# Side-chain replacements in an antibody Fv against a universal stress protein

The target is a universal stress protein from Gammaproteobacteria: MENYRHILLALDFSEHHPKVAERALDLAHKHEAKLSLIHVVENLPIGDTSYGPIVPFDLDLTEQMVESARQRLNQLAVSLQLPKENVYVEIGSPKAEIVRVAEENGVDLIVVGSHGRHGIALLLGSTAGSVIHHAKCDVLAVRLRADE

The starting Fv, with heavy chain (HC) and light chain (LC) each numbered sequentially, is: VH: EVQLLESGGGLVQPGGSLRLSCAASGFTISDFPMSWVRQAPGKGLEWVSSILIILGLTYYADSVKGRFTISRDNSKNTLYLQMNSLRAEDTAVYYCARLGAGDSDDPDDGPVWGQGTTVTVSS VL: QAVLTQPASLSASPGASASLTCTLRSGINVGSYYIYWYQQKPGSPPQYLLRYYSDSNKQQGSGVPSRFSGSKDASANAGILLISGLQSEDEADYYCMIDLHPRLVFGGGTKLTVL

All structures here are generated by a model, and all effects on binding are predicted from them rather than measured.

## Trial 1: HC I54E and LC S32N

As a result of HC I54E and LC S32N, predicted affinity falls below that of the starting design, the first running best. HC I54 rests against target L76 and LC S32 against target K34, but the variant cannot be placed reliably. A carboxylate beside leucine is a plausible cost, although the two replacements are not separated here.

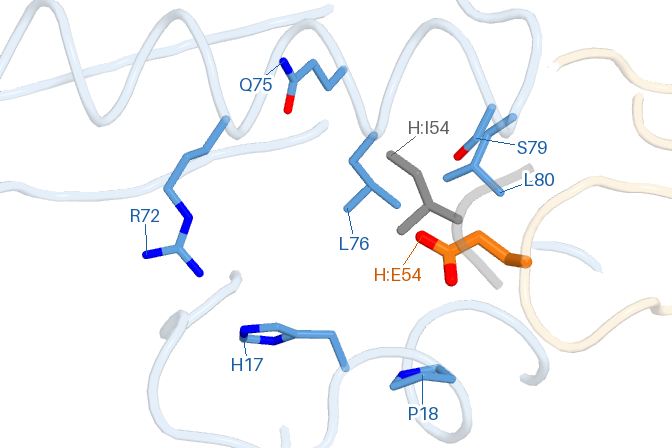
HC I54E near target P18, L76 and L80, with the old side chain gray, the new one orange and target residues blue. These views use one predicted model apiece and draw its polar contacts as dashes; only those that persist from model to model count as bonds in the text.

## Trial 2: HC I53V

The HC I53V variant is predicted to bind the target worse. HC I53 lies against S79 in a target helix, and with valine no dependable binding geometry emerges. Valine is just one carbon smaller, which suggests that reach matters here.

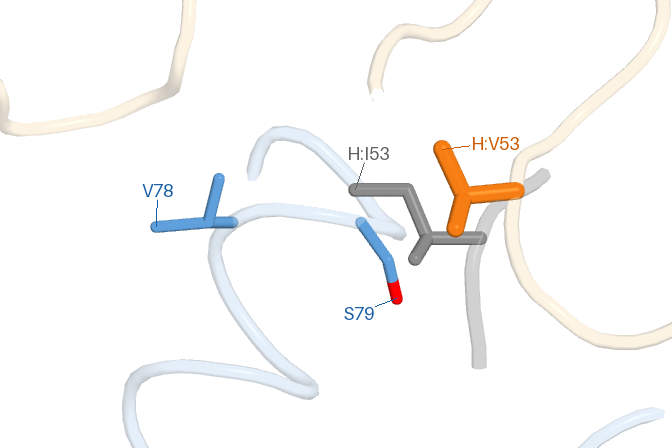
HC I53V beside target V78 and S79.

## Trial 3: LC L100R and LC R103I

The variant assessed here carries LC L100R and LC R103I, and its computed binding is weaker than that of the running best. LC L100 touches target E32, while LC R103 forms a salt bridge with that glutamate and leans on target H29. The variant's placement is uncertain. Apparently, an arginine elsewhere in the loop does not make up for the original arrangement.

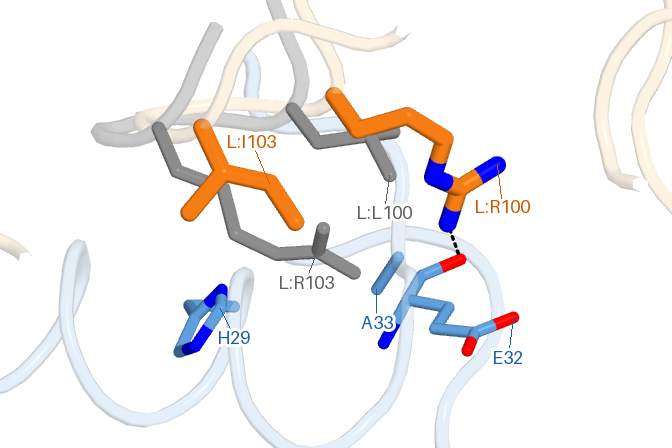
LC L100R and LC R103I with target H29, E32 and A33.

## Trial 4: HC I53V and LC R103H

Bearing HC I53V and LC R103H, the binder is expected to bind less strongly. The original residues meet target S79, H29 and E32, but the new contacts cannot be assigned. Histidine, shorter and mostly neutral, is a poor substitute in a salt bridge, yet HC I53V alone could account for the decline.

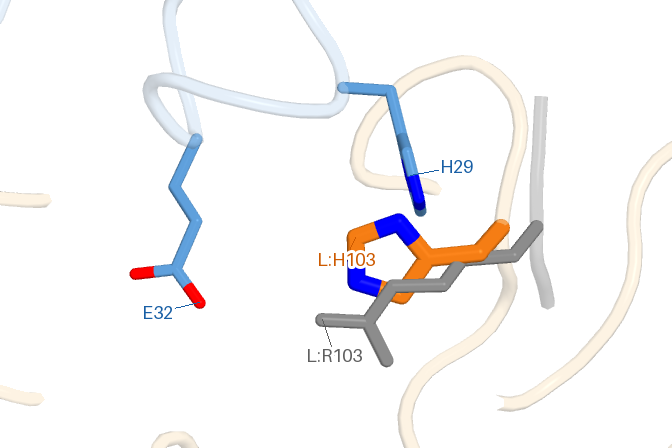
LC R103H beside target H29 and E32.

## Trial 5: LC G27D and LC R103E

Under LC G27D and LC R103E, modelled binding is worse, with no trustworthy complex. In the running best, the LC G27 backbone hydrogen-bonds to target R5, and LC R103 pairs with target E32. Glutamate may turn that attraction into repulsion, while aspartate may restrict a backbone shape that glycine allows.

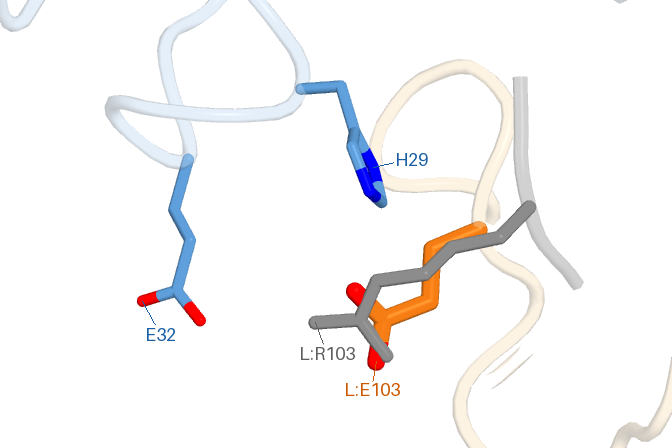
LC R103E beside target H29 and E32.

## Trial 6: HC L99G

The binder with HC L99G is predicted to outbind the running best by a wide margin. The leucine, in CDR-H3, presses on target Q81, whereas glycine hardly reaches it. Meanwhile, HC D103 gains a hydrogen bond to the backbone of target K84. Removing the side chain probably relieves crowding or lets the loop settle more favorably. This variant becomes the running best.

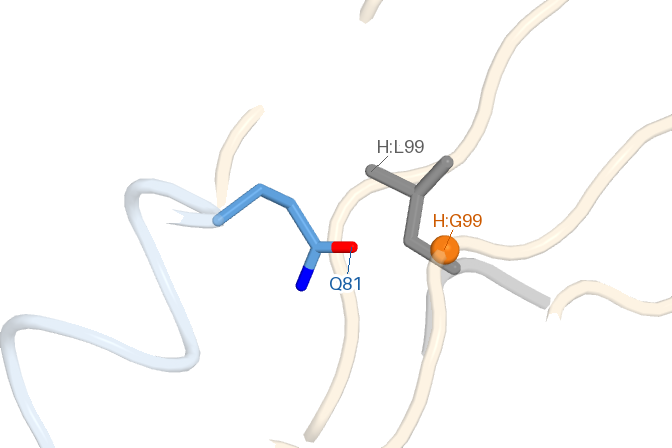
HC L99G beside target Q81.

## Trial 7: LC S32A

As a result of LC S32A, predicted affinity is essentially neither gained nor lost. Alanine touches target K34 just as serine does, so the hydroxyl appears dispensable. The replacement is not kept.

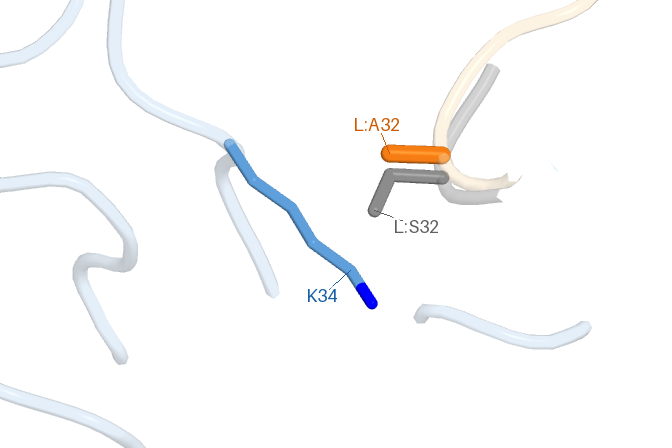
LC S32A beside target K34.

## Trial 8: HC G102T and HC D103Y

The variant with HC G102T and HC D103Y binds better in the model and becomes the running best. HC G102 only grazes target V78, while threonine fits against target Q81 and L82 and hydrogen-bonds to the latter's backbone. HC Y103 gives up the aspartate's contacts with target K84 and lies on target N74 and V78. HC P33 also gains contact with that valine. Both the new hydrogen bond and the aromatic cover for the helix plausibly help, in unknown shares.

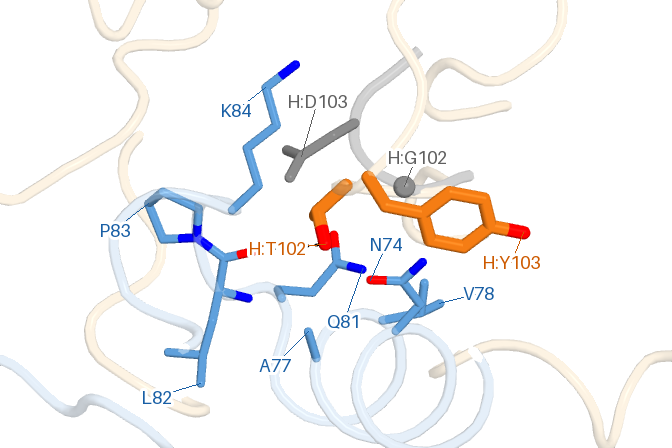
HC G102T and HC D103Y with target N74, V78, Q81, L82 and K84.

## Trial 9: LC S32I

Here the LC S32I variant is assessed, and its predicted binding is weaker than that of the running best. Both residues touch target K34, so the contacts do not explain the loss. A bulky, branched hydrocarbon may fit poorly beside this lysine.

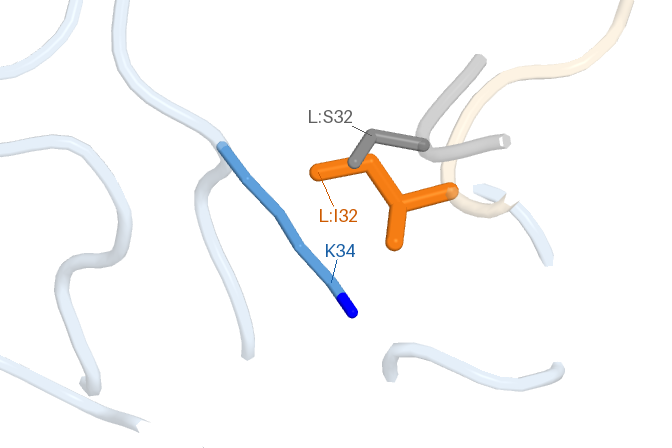
LC S32I beside target K34.

## Trial 10: LC Y34L and LC Y36N

Bearing LC Y34L and LC Y36N, the binder is predicted to bind far less strongly. LC Y34 sits against target P83, and LC Y36 just brushes target Q81. The variant finds no convincing orientation. Aromatic rings stack well on proline, so losing LC Y34 is a likely cause, though LC Y36 may also support the surrounding loops.

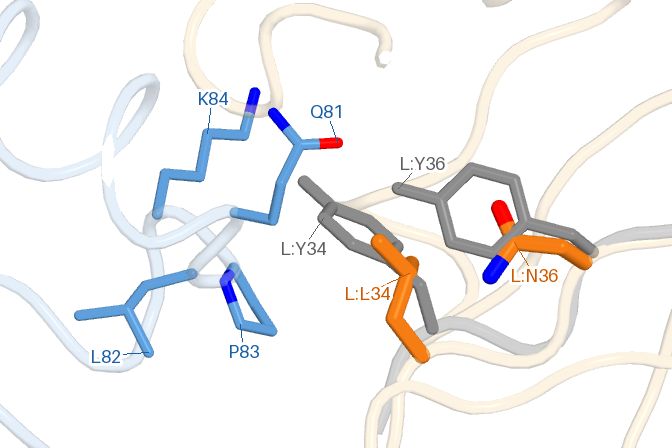
LC Y34L and LC Y36N, overlaid on the running best's pose, near target Q81 and P83.

## Trial 11: LC Y34P and LC Y36V

Under LC Y34P and LC Y36V, computed binding is much worse. The same tyrosines near target P83 and Q81 are removed, and again the complex is poorly defined. Small nonpolar residues seem unable to stand in for the rings, and proline may also distort the backbone.

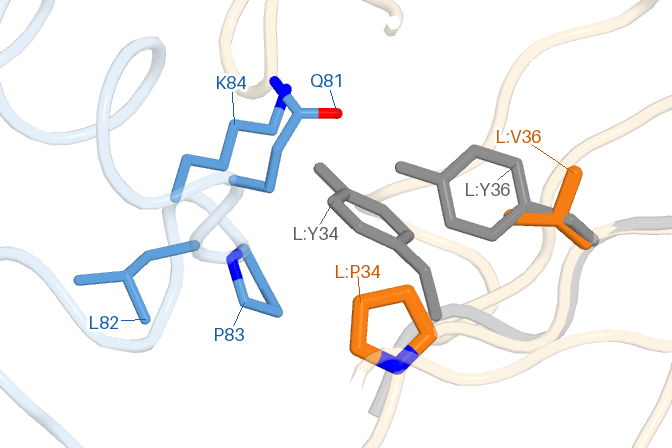
LC Y34P and LC Y36V, overlaid on the running best's pose, near target Q81 and P83.

## Trial 12: LC S56W and LC H101D

The binder with LC S56W and LC H101D falls far short of the running best in predicted binding. LC S56 scarcely meets target K84, whereas LC H101 touches target L82 and hydrogen-bonds to the backbone of target L80. No reliable new contacts are available. A charge among leucines could be costly, as could a large indole in place of serine.

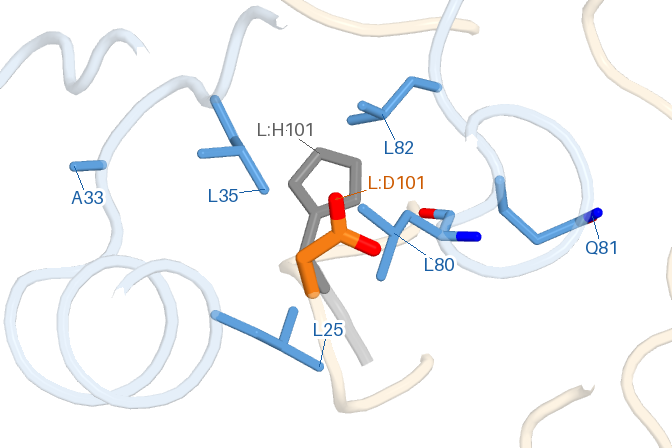
LC H101D, overlaid on the running best's pose, among target L25, L35, L80 and L82.

## Trial 13: HC T102V and LC L100Y

As a result of HC T102V and LC L100Y, much predicted affinity is lost, and the binding geometry becomes uncertain. Valine has threonine's shape but no hydroxyl, so it probably forfeits the hydrogen bond to the backbone of target L82. Tyrosine could also crowd target E32, where LC L100 rests, so neither replacement can be blamed alone.

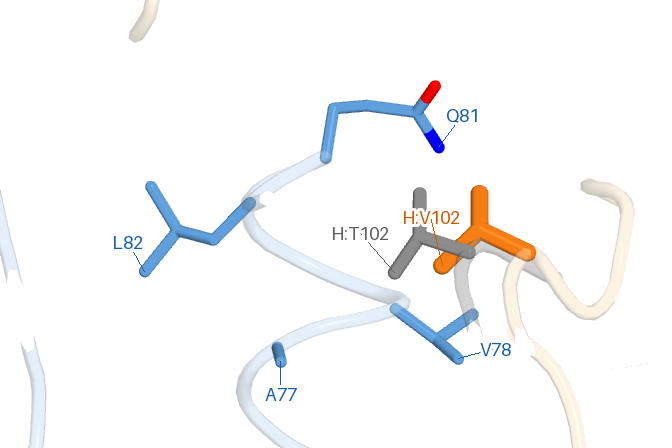
HC T102V with target V78, Q81 and L82.

## Trial 14: HC P33Y and LC N57E

The variant with HC P33Y and LC N57E is expected to bind worse. HC Y33 keeps proline's contacts with target S79 and Q81 but loses target V78. Like asparagine, LC E57 hydrogen-bonds to the target loop at K84 and E85, but it brings a negative charge close to target E85, and repulsion may follow. In CDR-H2, HC I53 leaves target S79, HC I54 trades target P18 for Q75, and HC L55 gains target A21 and L76.

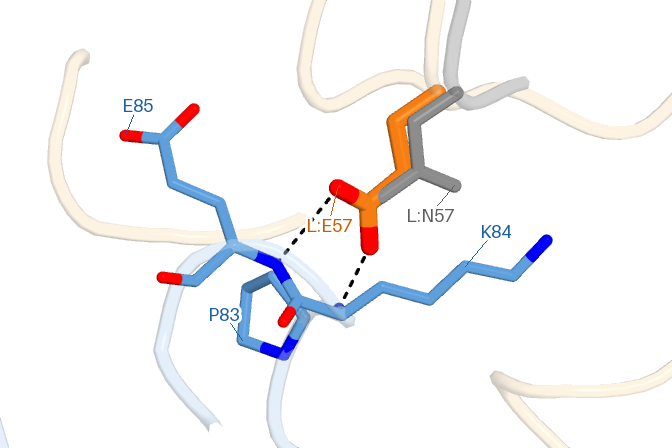
LC N57E beside target P83, K84 and E85.

## Trial 15: LC S32N and LC P102A

This trial assesses LC S32N with LC P102A, and predicted binding is stronger than that of the running best, so both are carried forward. LC N32 retains serine's contact with target K34. LC A102 loses proline's contact with target H29 and only skims target L25. CDR-H2 shifts just as in trial 14, where the outcome is the opposite, so the contacts offer no clear explanation. The tolerance of LC N32 here does point toward HC I54E as the liability in trial 1.

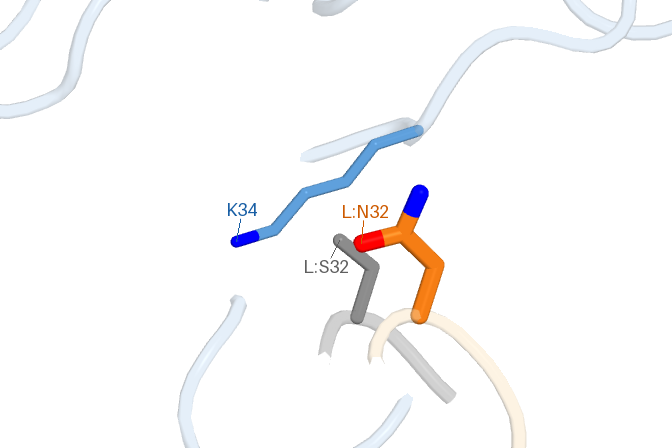
LC S32N beside target K34.

## Trial 16: HC P33L and LC D99N

Bearing HC P33L and LC D99N, the binder has roughly unchanged predicted binding strength. HC L33 keeps target Q81 but loses target V78 and S79, while LC N99 touches target Q81 as aspartate does. CDR-H2 rearranges, with HC L52 reaching target S79 and L80, which may compensate. Neither replacement is kept.

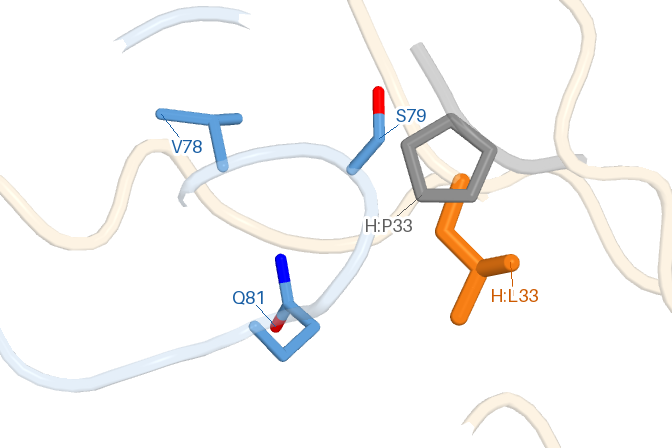
HC P33L with target V78, S79 and Q81.

## Trial 17: LC D99H and LC H101L

Under LC D99H and LC H101L, modelled binding is about the same. LC H99 adds a hydrogen bond to the existing contact with target Q81. LC L101 keeps histidine's contacts with target L25, A28 and H29, exchanges target E32 for L35, and loses a hydrogen bond to the backbone of target A33. CDR-H2 partly regains its earlier contacts. Gains and losses may cancel, and the running best stands.

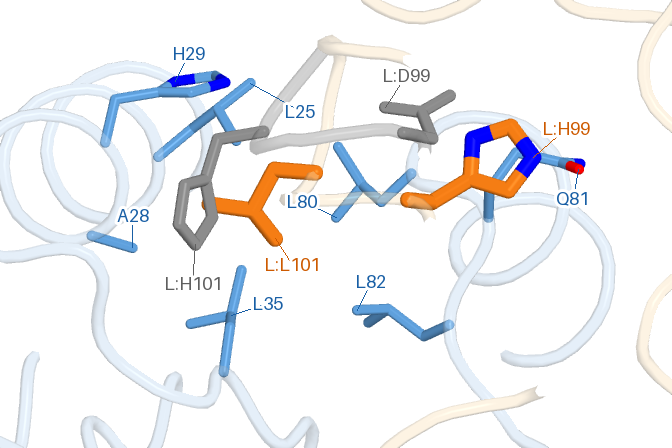
LC D99H and LC H101L with target L25, A28, H29, L35 and Q81.

## The best design overall

The best design carries HC L99G, HC G102T, HC D103Y, LC S32N and LC P102A. Its interface is modelled with confidence, and its predicted binding is far better than that of the start.

Its sequence is: VH: EVQLLESGGGLVQPGGSLRLSCAASGFTISDFPMSWVRQAPGKGLEWVSSILIILGLTYYADSVKGRFTISRDNSKNTLYLQMNSLRAEDTAVYYCARGGATYSDDPDDGPVWGQGTTVTVSS VL: QAVLTQPASLSASPGASASLTCTLRSGINVGNYYIYWYQQKPGSPPQYLLRYYSDSNKQQGSGVPSRFSGSKDASANAGILLISGLQSEDEADYYCMIDLHARLVFGGGTKLTVL

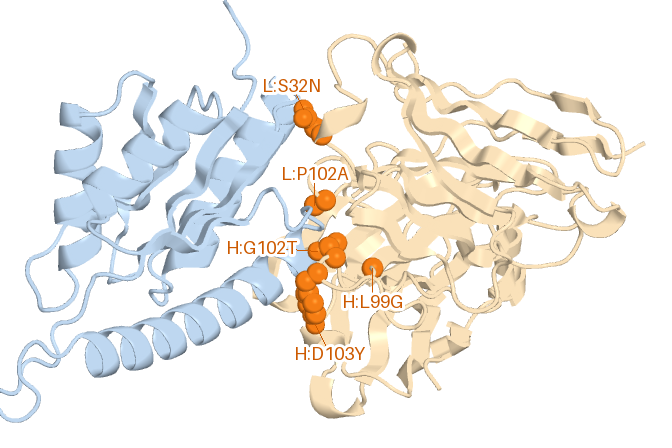
The final complex, with the target pale blue, the binder pale orange and side chains that differ from the start as orange spheres.

## What this target wants from a binder

The predictions favor a CDR-H3 that fits closely along target N74 to L82. Glycine at HC 99 has the clearest support. Threonine at HC 102, bonding to the target backbone, and tyrosine at HC 103, covering the helix, are favored as a pair. Nonpolar residues at HC 53 to 55 appear to suit the target's helices, although their exact contacts vary.

On the light chain, the predictions favor tyrosines at LC 34 and 36 near target P83 and Q81, a neutral amide at LC 57, and arginine at LC 103 near target H29 and E32, though its salt bridge is absent from the final model. LC 32 accepts serine, alanine or asparagine, and LC 99 and 101 tolerate some uncharged alternatives.

The replacements to avoid on direct comparison are HC I53V and LC S32I. Acidic residues at HC 54 and LC 27, 57, 101 and 103 also accompany weaker predicted binding, but each is tested only alongside another replacement.